A tryptophan, set in a helix among acidic side chains, is the most distinctive residue at the site considered here. It belongs to the target, a DUF7684 domain-containing protein from Burkholderiales, and the sequence shown may represent one domain of that protein.

Target sequence: MSYSGKIVLFSASGYRPERDDVFLRDLLAARIELFCAVGVDAEKWEDALDWICIGEDELGEYVIVTTAHKDESLAEVVAFAEAFETRVPHSVQVVHR

Starting nanobody: QVQLVESGGGLVRPGGSLRLSCAASGSDFILEFMGWYRQAPGKQRELVARINKHGGTKYADSVKGRFTISRDNAKNAVYLQMNSLKPEDTAVYYCNALIYLRRAVYYWGQGTQVTVSS

Modelled complex:
């Protein structure tokens, strides 16, 4: 699956490491520029990707900008992501989990 | 540019305490992550503790319960309170930060020596 450089994750059921860490590592491997979490566990989603990017034993080679949006609607977060300046232009891709 | 300035290292007896400080110089930036790594003689550099912009923390297993990381956003500073120090904590401790100014960039301090010895 091809990921845009701007991802808005809408979390309906929350962050589950055993299910979701593969997806987050795929985002890092794709070298996306922006990850915005909204919905259930938004801060946990942000924290999880932050830690994956930095790694356990040494700094990660590539780091994604992460944000968490506890009190905003999906539409508001999409608008935030659309306005966010990245290295190159990206369309916003919404991912539901 | 941003620079990290470390302080607080030194010589201490086993069981003692030290508090390391690291401040980011400058203004108009966001500190995404700050943390501490250490490197003992003959060993690879290892994570000690990290703290993100929301106050979430992560610790190496070897320091959990003894070390506490905290940050002061007003001063752009991170602190490492090290209690119950052991000889195996002897290392050069490095401050590290992921800082957003125009782009996200990693910055490192010069390192501060911590020696735990009788």
């Amino acid at each position: 699956m091809s990921y845009s450089g701007k991802i808005v994750l809408f979390s309906a059921s929350g962050y589950r490491p055993e299910r979701d860490d593969v997806f987050l590592r795929d985002l890092l491997a794709a070298r996306i520029e922006l990850f915005c979490a909204v919905g259930v566990d938004a801060e946990k989603w942000e924290d999880a990707l932050d830690w994956i990017c930095i790694g356990e034993d040494e700094l990660g080679e590539y780091v994604i900008v992460t944000t968490a949006h506890k009190d905003e609607s999906l539409a508001e977060v999409v608008a935030f992501a659309e306005a966010f300046e990245t290295r190159v232009p990206h369309s916003v891709q919404v991912v539901h989990r | 540019q941003v620079q990290l300035v470390e302080s607080g290292g030194g010589l201490v007896r086993p069981g003692g305490s030290l508090r390391l400080s690291c401040a980011a110089s400058g203004s108009d930036f966001i500190l995404e992550f700050m943390g501490w790594y250490r490197q003992a003689p003959g060993k690879q550099r290892e994570l000690v503790a990290r703290i993100n912009k929301h106050g979430g923390t992560k610790y190496a297993d070897s320091v959990k319960g003894r070390f506490t990381i905290s940050r002061d956003n007003a001063k752009n500073a991170v602190y490492l309170q090290m209690n119950s120090l052991k000889p195996e904590d002897t290392a050069v401790y490095y401050c590290n930060a992921l800082i957003y100014l125009r782009r996200a960039v990693y910055y490192w301090g010069q390192g501060t020596q911590v020696t735990v010895s009788s």

All structures and binding effects described here were computed predictions, not measurements. Residues are numbered sequentially along each chain, without an antibody numbering scheme. Every edit was made in the binder, on the best design at that point, called the current lead. The starting nanobody could not be placed on the target with confidence.

## Design 1

With K58->R + R103->F, the nanobody was expected to be a stronger binder, and it became the current lead. It now had a defined position, with R58 in CDR2 lying against the target's W51 and F103 in CDR3 against the target's R87. Each pair put an arginine beside an aromatic ring, often a favorable combination. The second edit may also have removed repulsion between arginines, although neither edit was tested alone.

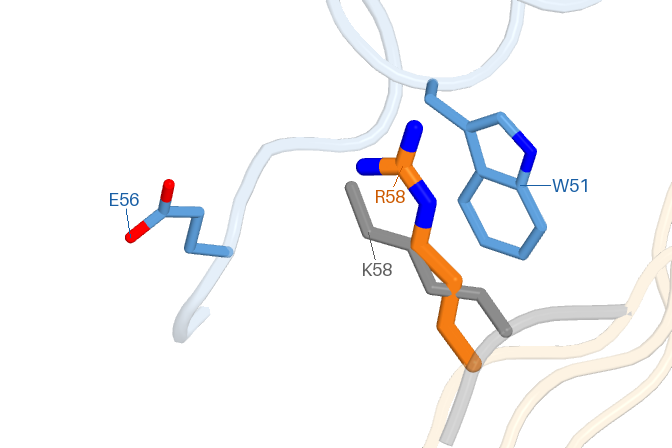
K58->R near target W51 and E56, with the old side chain in gray, the new one in orange and target residues in blue. In every panel, a dashed line is a polar contact in that particular model; only those that persist from model to model count as bonds in the text.

## Design 2

F33->I + T57->L was expected to give a weaker binder. In the current lead, F33 in CDR1 rested against D50, W51 and I54 of the target helix, while T57 in CDR2 only grazed W51. The variant had no reliable placement, so it was unclear whether the change of shape at position 33 or the larger leucine mattered more.

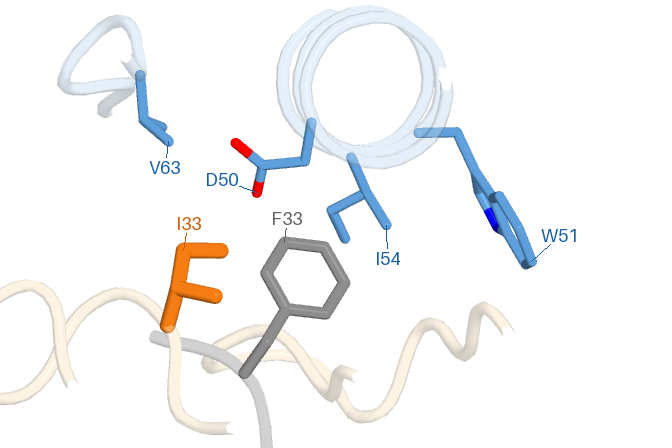
F33->I beside target D50, W51, I54 and V63.

## Design 3

E32->Q + N52->L left predicted binding about the same, and the current lead was retained. The binder's E32 had sat close to the like-charged D50 of the target, whereas neutral Q32 brushed D50, I64, V65 and T66. In CDR2, N52 had hydrogen-bonded to target D47, while leucine simply lay against D47, D50 and W51. Nearby contacts also shifted, with binder H54 meeting target E43 and D47. Relief of repulsion may have offset the lost hydrogen bond.

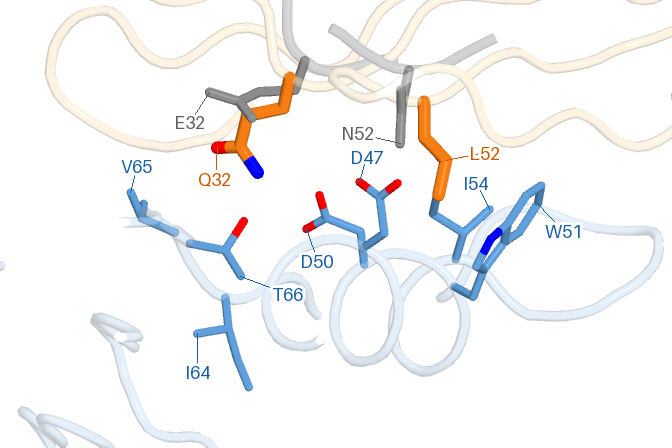
N52->L and E32->Q among target D47, D50, W51, I54 and I64 to T66.

## Design 4

A weaker binder was expected from G56->F + Y106->I. In CDR3, Y106 had covered a hydrophobic patch formed by the target's I54, L59 and V63, while G56 in CDR2 lay at the edge of target W51. The variant could not be positioned confidently. Isoleucine may have covered the patch less well, or phenylalanine may have crowded CDR2.

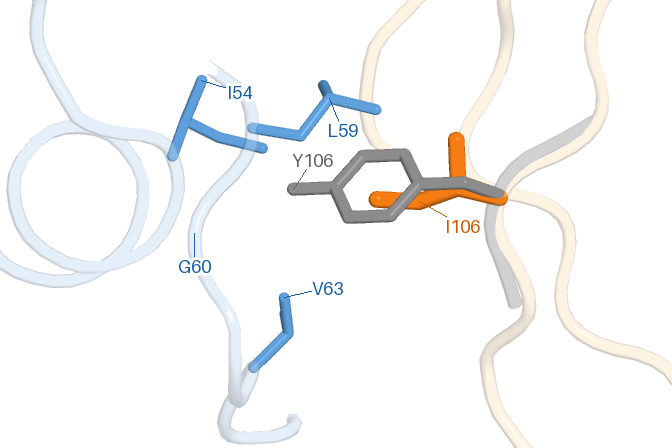
Y106->I, laid onto the earlier design's pose, near target I54, L59, G60 and V63.

## Design 5

N52->P + Y100->V was expected to make a much weaker binder. Proline removed the amide that bonded to target D47 and would restrict the CDR2 backbone. Valine replaced a CDR3 ring that had reached the target's V65 and F84. No dependable complex emerged, and either change could have been responsible.

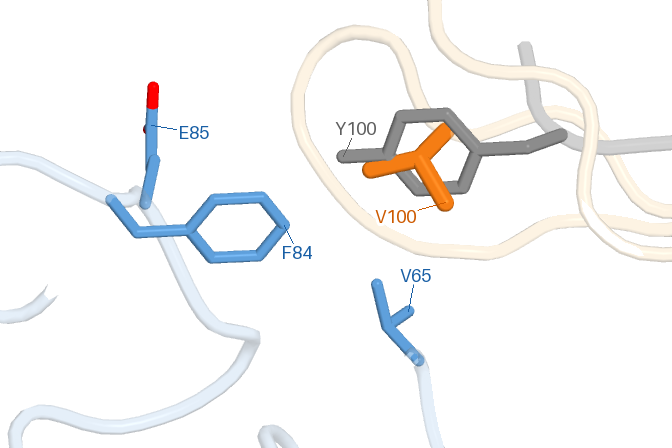
Y100->V near target V65, F84 and E85.

## Design 6

The design carrying N96->Q + Y106->D was expected to be a weaker binder, and its placement was uncertain. Both original CDR3 residues had touched the target's L59. Glutamine lengthened one side chain, while aspartate put a charge where tyrosine had covered target I54, L59 and V63. Burying that charge against hydrocarbon would probably have been costly.

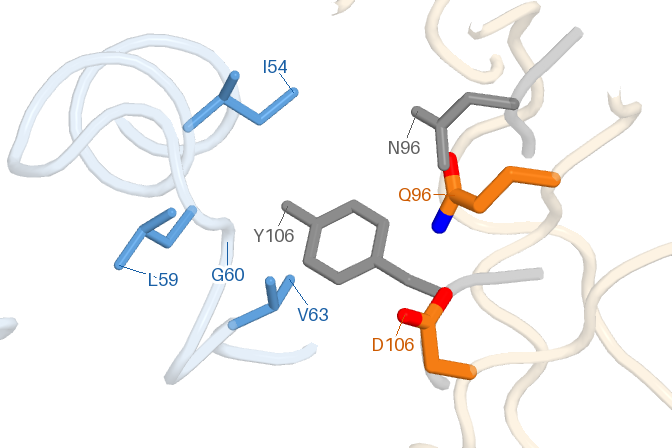
Y106->D and N96->Q near target I54, L59, G60 and V63.

## Design 7

F33->Y + T57->G was also expected to yield a weaker binder. Tyrosine kept the ring that had met the target's D50, W51 and I54 but added a hydroxyl. Glycine removed a side chain that had skimmed W51 and may have loosened CDR2. The model did not settle on a position, and the slight earlier contact of T57 offered little explanation.

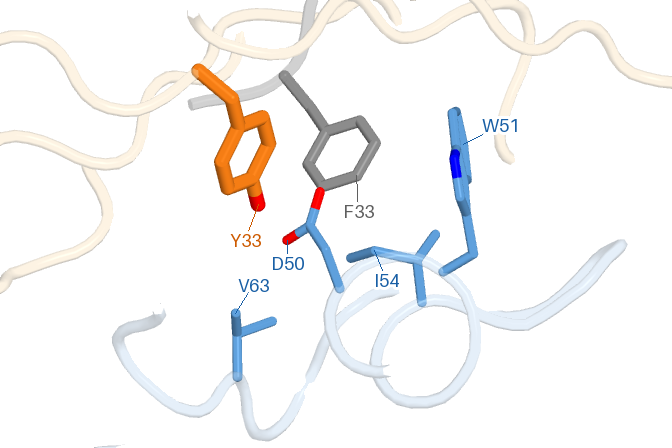
F33->Y beside target D50, W51, I54 and V63.

## Design 8

After R58->I + N96->E, the nanobody was expected to be a far weaker binder. Isoleucine lacked the reach and charge of the arginine that had lain against target W51, and glutamate added a negative charge at a position touching target L59. Both changes plausibly suited this acidic site poorly, though no trustworthy structure was available to confirm it.

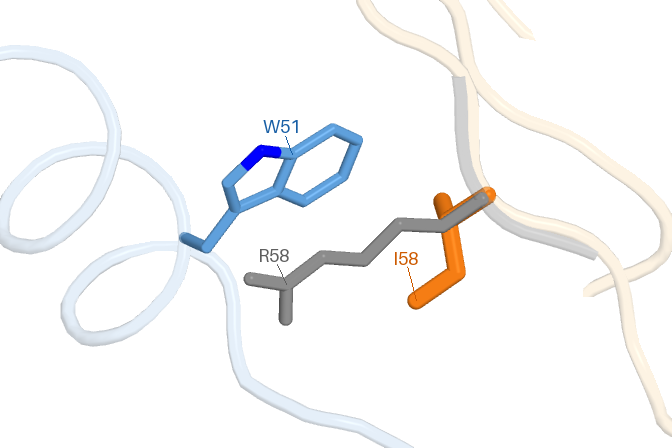
R58->I, laid onto the earlier design's pose, beside target W51.

## Design 9

A much weaker binder was expected from F33->L + Y106->D. Both replaced rings had touched the target's I54, F33 from the side of W51 and Y106 from the side of L59 and V63. The variant lacked a convincing placement. It shared D106 with design 6, which strengthened the suspicion against a charge there without isolating it.

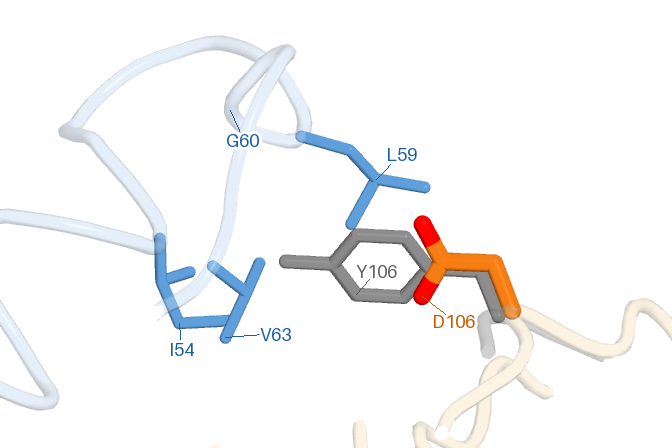
Y106->D, laid onto the earlier design's pose, near target I54, L59, G60 and V63.

## Design 10

F33->W + K53->S gave what was expected to be a weaker binder, with an unresolved position. In CDR2, K53 had formed a salt bridge with target E46 and a hydrogen bond to the backbone of target T66. Serine was uncharged and probably too short to replace either. Tryptophan meanwhile added bulk beside the target's D50, W51 and I54.

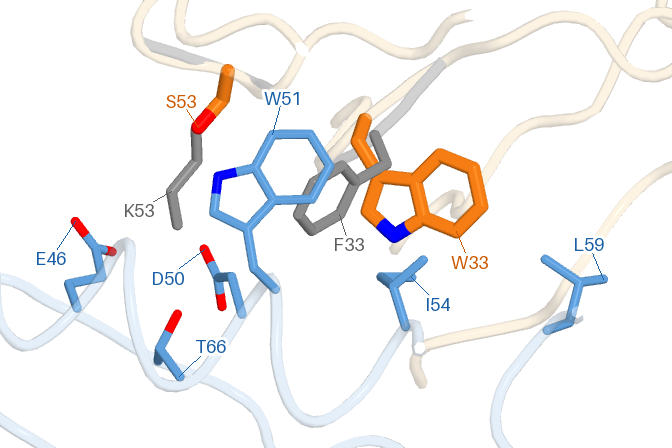
F33->W and K53->S, laid onto the earlier design's pose, near target E46, D50, W51, I54 and T66.

## Design 11

With L98->V + Y106->N, the expectation was again a weaker binder. L98 and Y106 in CDR3 had both rested against the target's V63. Valine shortened the first, and asparagine made the second small and polar. The complex became uncertain, suggesting that avoiding a charge was not enough and that this patch needed hydrophobic cover.

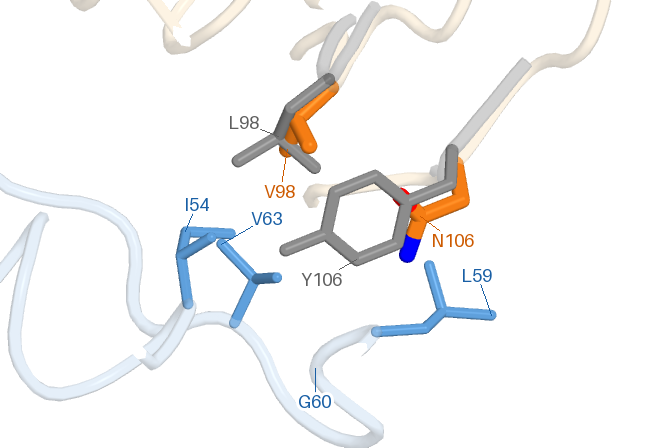
Y106->N and L98->V near target I54, L59, G60 and V63.

## Design 12

R50->S + F103->Q was expected to produce a weaker binder. R50 in CDR2 had stretched along the target's W51 and I54 and hydrogen-bonded to the backbone of G55, a span that serine could hardly match. Glutamine removed the binder's ring beside target R87. With no secure placement, the two losses could not be told apart.

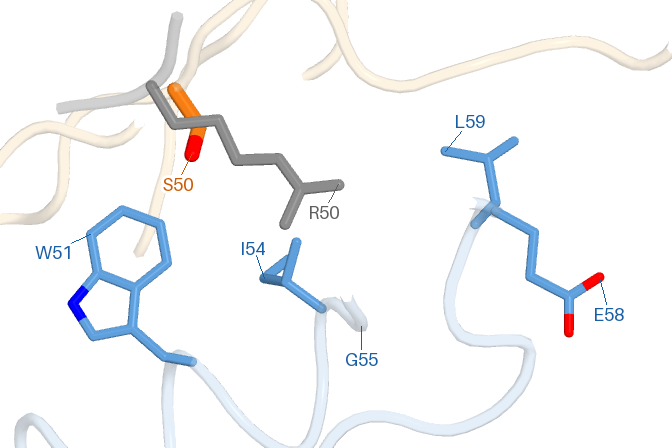
R50->S near target W51, I54, G55, E58 and L59.

## Design 13

The combination F33->L + R58->E was expected to be a far weaker binder and could not be placed reliably. Both positions had contacted the target's W51. Leucine kept position 33 hydrophobic, but glutamate reversed the charge at position 58. Since acidic residues surround W51 on the target, repulsion was a plausible contributor.

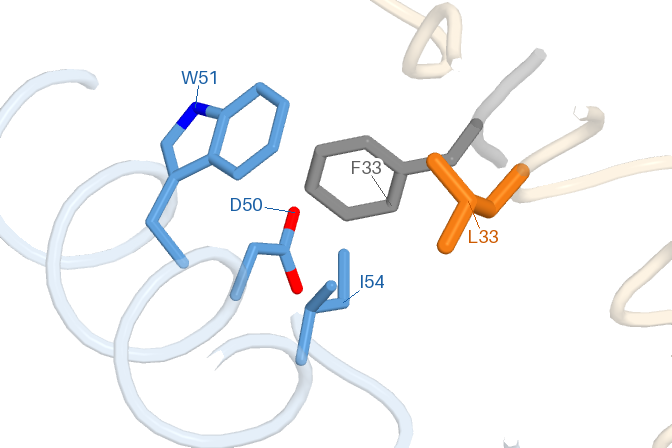
F33->L beside target D50, W51 and I54.

## Design 14

F33->L + G56->M was expected to make a weaker binder, again without a well-defined complex. Leucine replaced the ring against the target helix, and methionine put a long side chain where glycine had just reached target W51. As in design 4, crowding at position 56 was possible, but the accompanying edit clouded that inference.

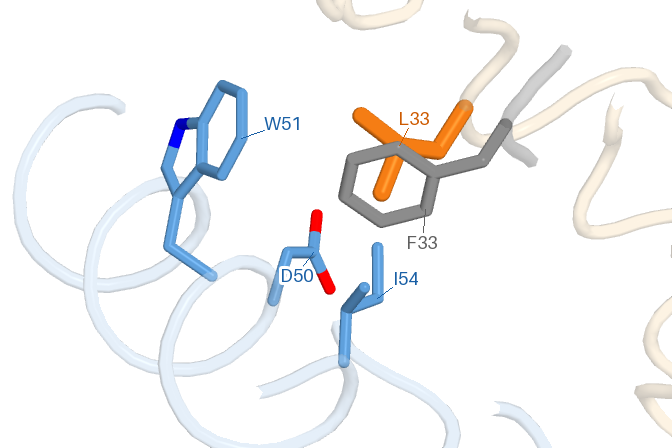
F33->L next to target D50, W51 and I54.

## Design 15

From G56->L + F103->E, a much weaker binder was expected. Glutamate might in principle have paired with the target's R87, which F103 had touched, but no confident arrangement appeared. The ring may have suited that spot better than an opposite charge, or leucine may have been too bulky beside target W51.

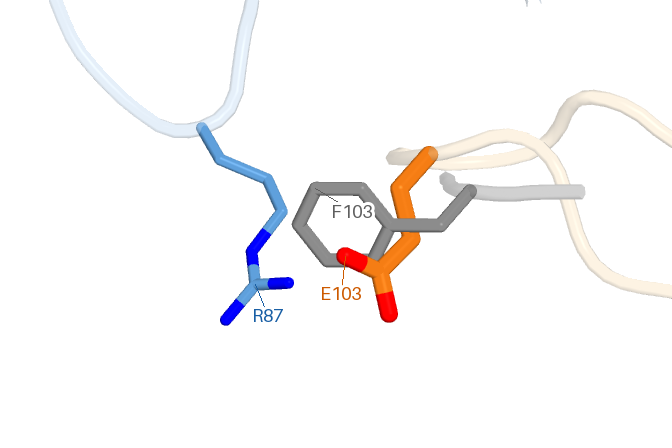
F103->E beside target R87.

## Design 16

F33->S + K53->Y was expected to give a weaker binder. Serine removed most of the side chain that had met the target's D50, W51 and I54. Tyrosine could not reproduce the lysine's salt bridge to target E46, and it put the bond to the T66 backbone at risk. The variant's position remained in doubt.

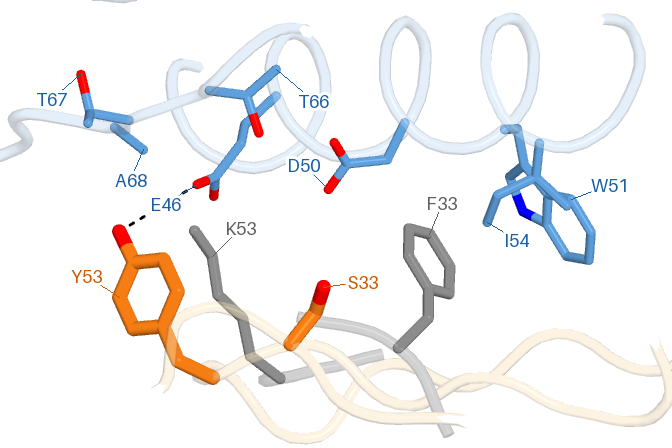
K53->Y and F33->S near target E46, D50, W51, I54 and T66 to A68.

## Design 17

E32->Q + F33->S was expected to give a stronger binder, and it became the current lead. Q32 made no steady target contact, but the negative charge beside target D50 was gone. S33 only grazed target I54. Elsewhere, the binder's framework residue L47 gained a backbone-to-backbone hydrogen bond with target D57. The binder lost the bond from R50 to target G55, along with the contacts of H54 with target E46 and Y106 with target I54.

Relief of repulsion was a plausible benefit, though neither edit was isolated. The ring at position 33 was evidently dispensable in this setting, which cast more suspicion on the loss of K53 in design 16.

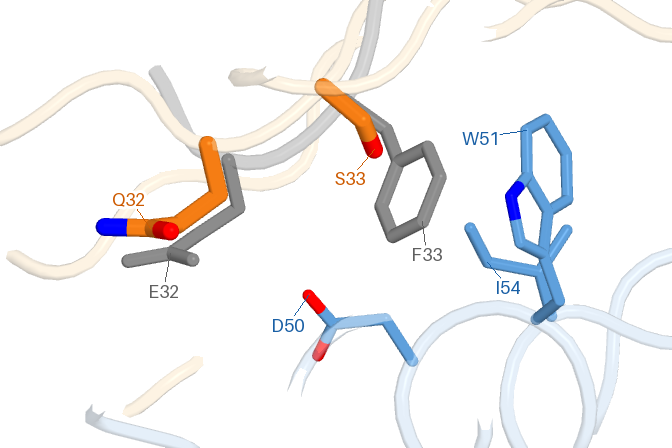
F33->S and E32->Q near target D50, W51 and I54.

## Design 18

With G56->T + Y100->F, the nanobody was expected to be a far stronger binder and became the current lead. Where glycine had only skimmed target W51, T56 hydrogen-bonded to both W51 and D47 and nestled against D47. A small hydroxyl-bearing side chain apparently suited a space where larger nonpolar ones had not helped.

Y100 had lacked a steady contact in design 17, whereas F100 lay against the target's V65 and T66, perhaps more easily without a hydroxyl. Binder H54 gained contact with target D47 and binder L98 with target I54, while the backbone bond to target D57 disappeared. The gain belonged to the two edits jointly.

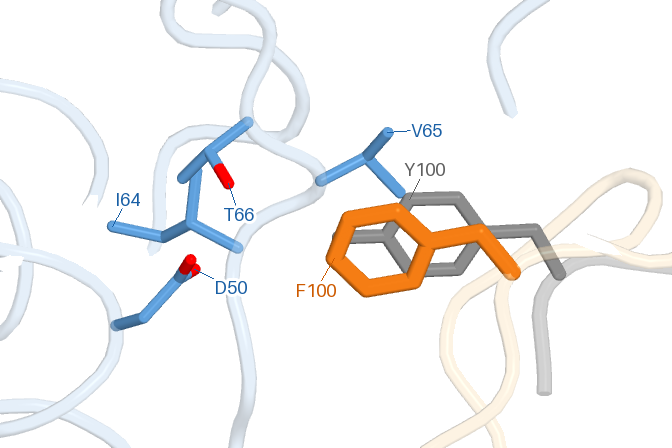
Y100->F near target D50, I64, V65 and T66.

## Design 19

F100->I + Y106->H was expected to make a far weaker binder. Isoleucine only brushed the target's V65, where phenylalanine had covered V65 and T66. Histidine still met target L59 and V63 but lacked the hydrogen bond from Y106 to the backbone of target G60. CDR2 also lost contacts: N52 with target W51, H54 with target D47, and the bond from T56 to D47. Smaller side chains in CDR3 may thus have shifted the seating of the whole nanobody.

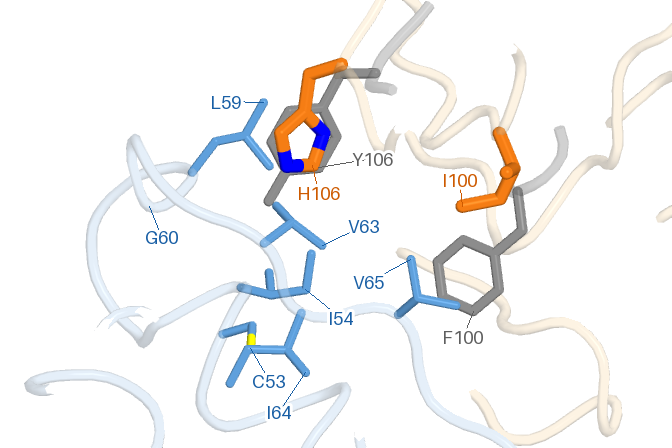
Y106->H and F100->I near target I54, L59, G60, V63 and V65.

## The final design

Design 18 was the best overall. It carried E32->Q + F33->S + G56->T + K58->R + Y100->F + R103->F, had a confidently modeled interface, and was expected to be a far stronger binder than the starting nanobody.

Final sequence: QVQLVESGGGLVRPGGSLRLSCAASGSDFILQSMGWYRQAPGKQRELVARINKHGTTRYADSVKGRFTISRDNAKNAVYLQMNSLKPEDTAVYYCNALIFLRFAVYYWGQGTQVTVSS

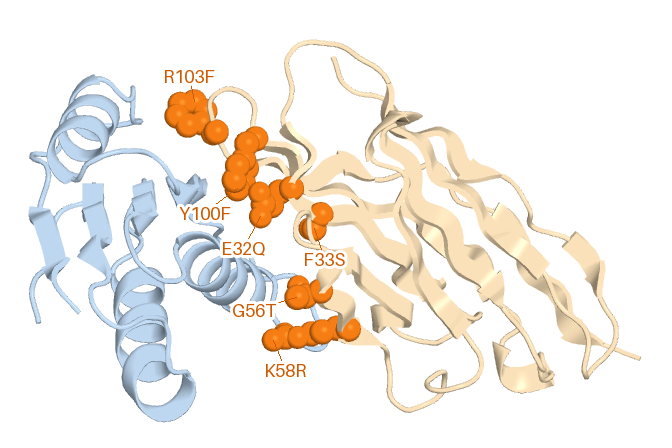
The final complex, with the target in pale blue, the binder in pale orange and side chains that differ from the start as orange spheres.

## What this target wants from a binder

Along the target's acidic helix, the predictions favored positive and polar side chains, mostly from CDR2. The binder's R50 and R58 lay against target W51, with R58 also bonding to the G55 backbone. Binder K53 and H54 engaged target E46, and N52 and the compact T56 hydrogen-bonded to target D47. In CDR1, neutral Q32 bonded to target D50, and a small serine sufficed at position 33.

On the neighboring loops and strand, the predictions favored hydrophobic and aromatic cover. The binder's L98, A104 and Y106 met target V63, while Y106 and the framework residues Y37 and W108 met target L59. Binder F100 covered target V65 and T66. At the edge, binder R102 formed a salt bridge with target E85, and F103 lay against target R87.

The predictions argued against acidic residues at binder positions 32, 58, 96, 103 and 106, large nonpolar ones at 56, loss of the positive side chains at 50, 53 and 58, and smaller replacements for the rings at 100 and 106. Because every design combined two edits, each of these preferences remained an inference.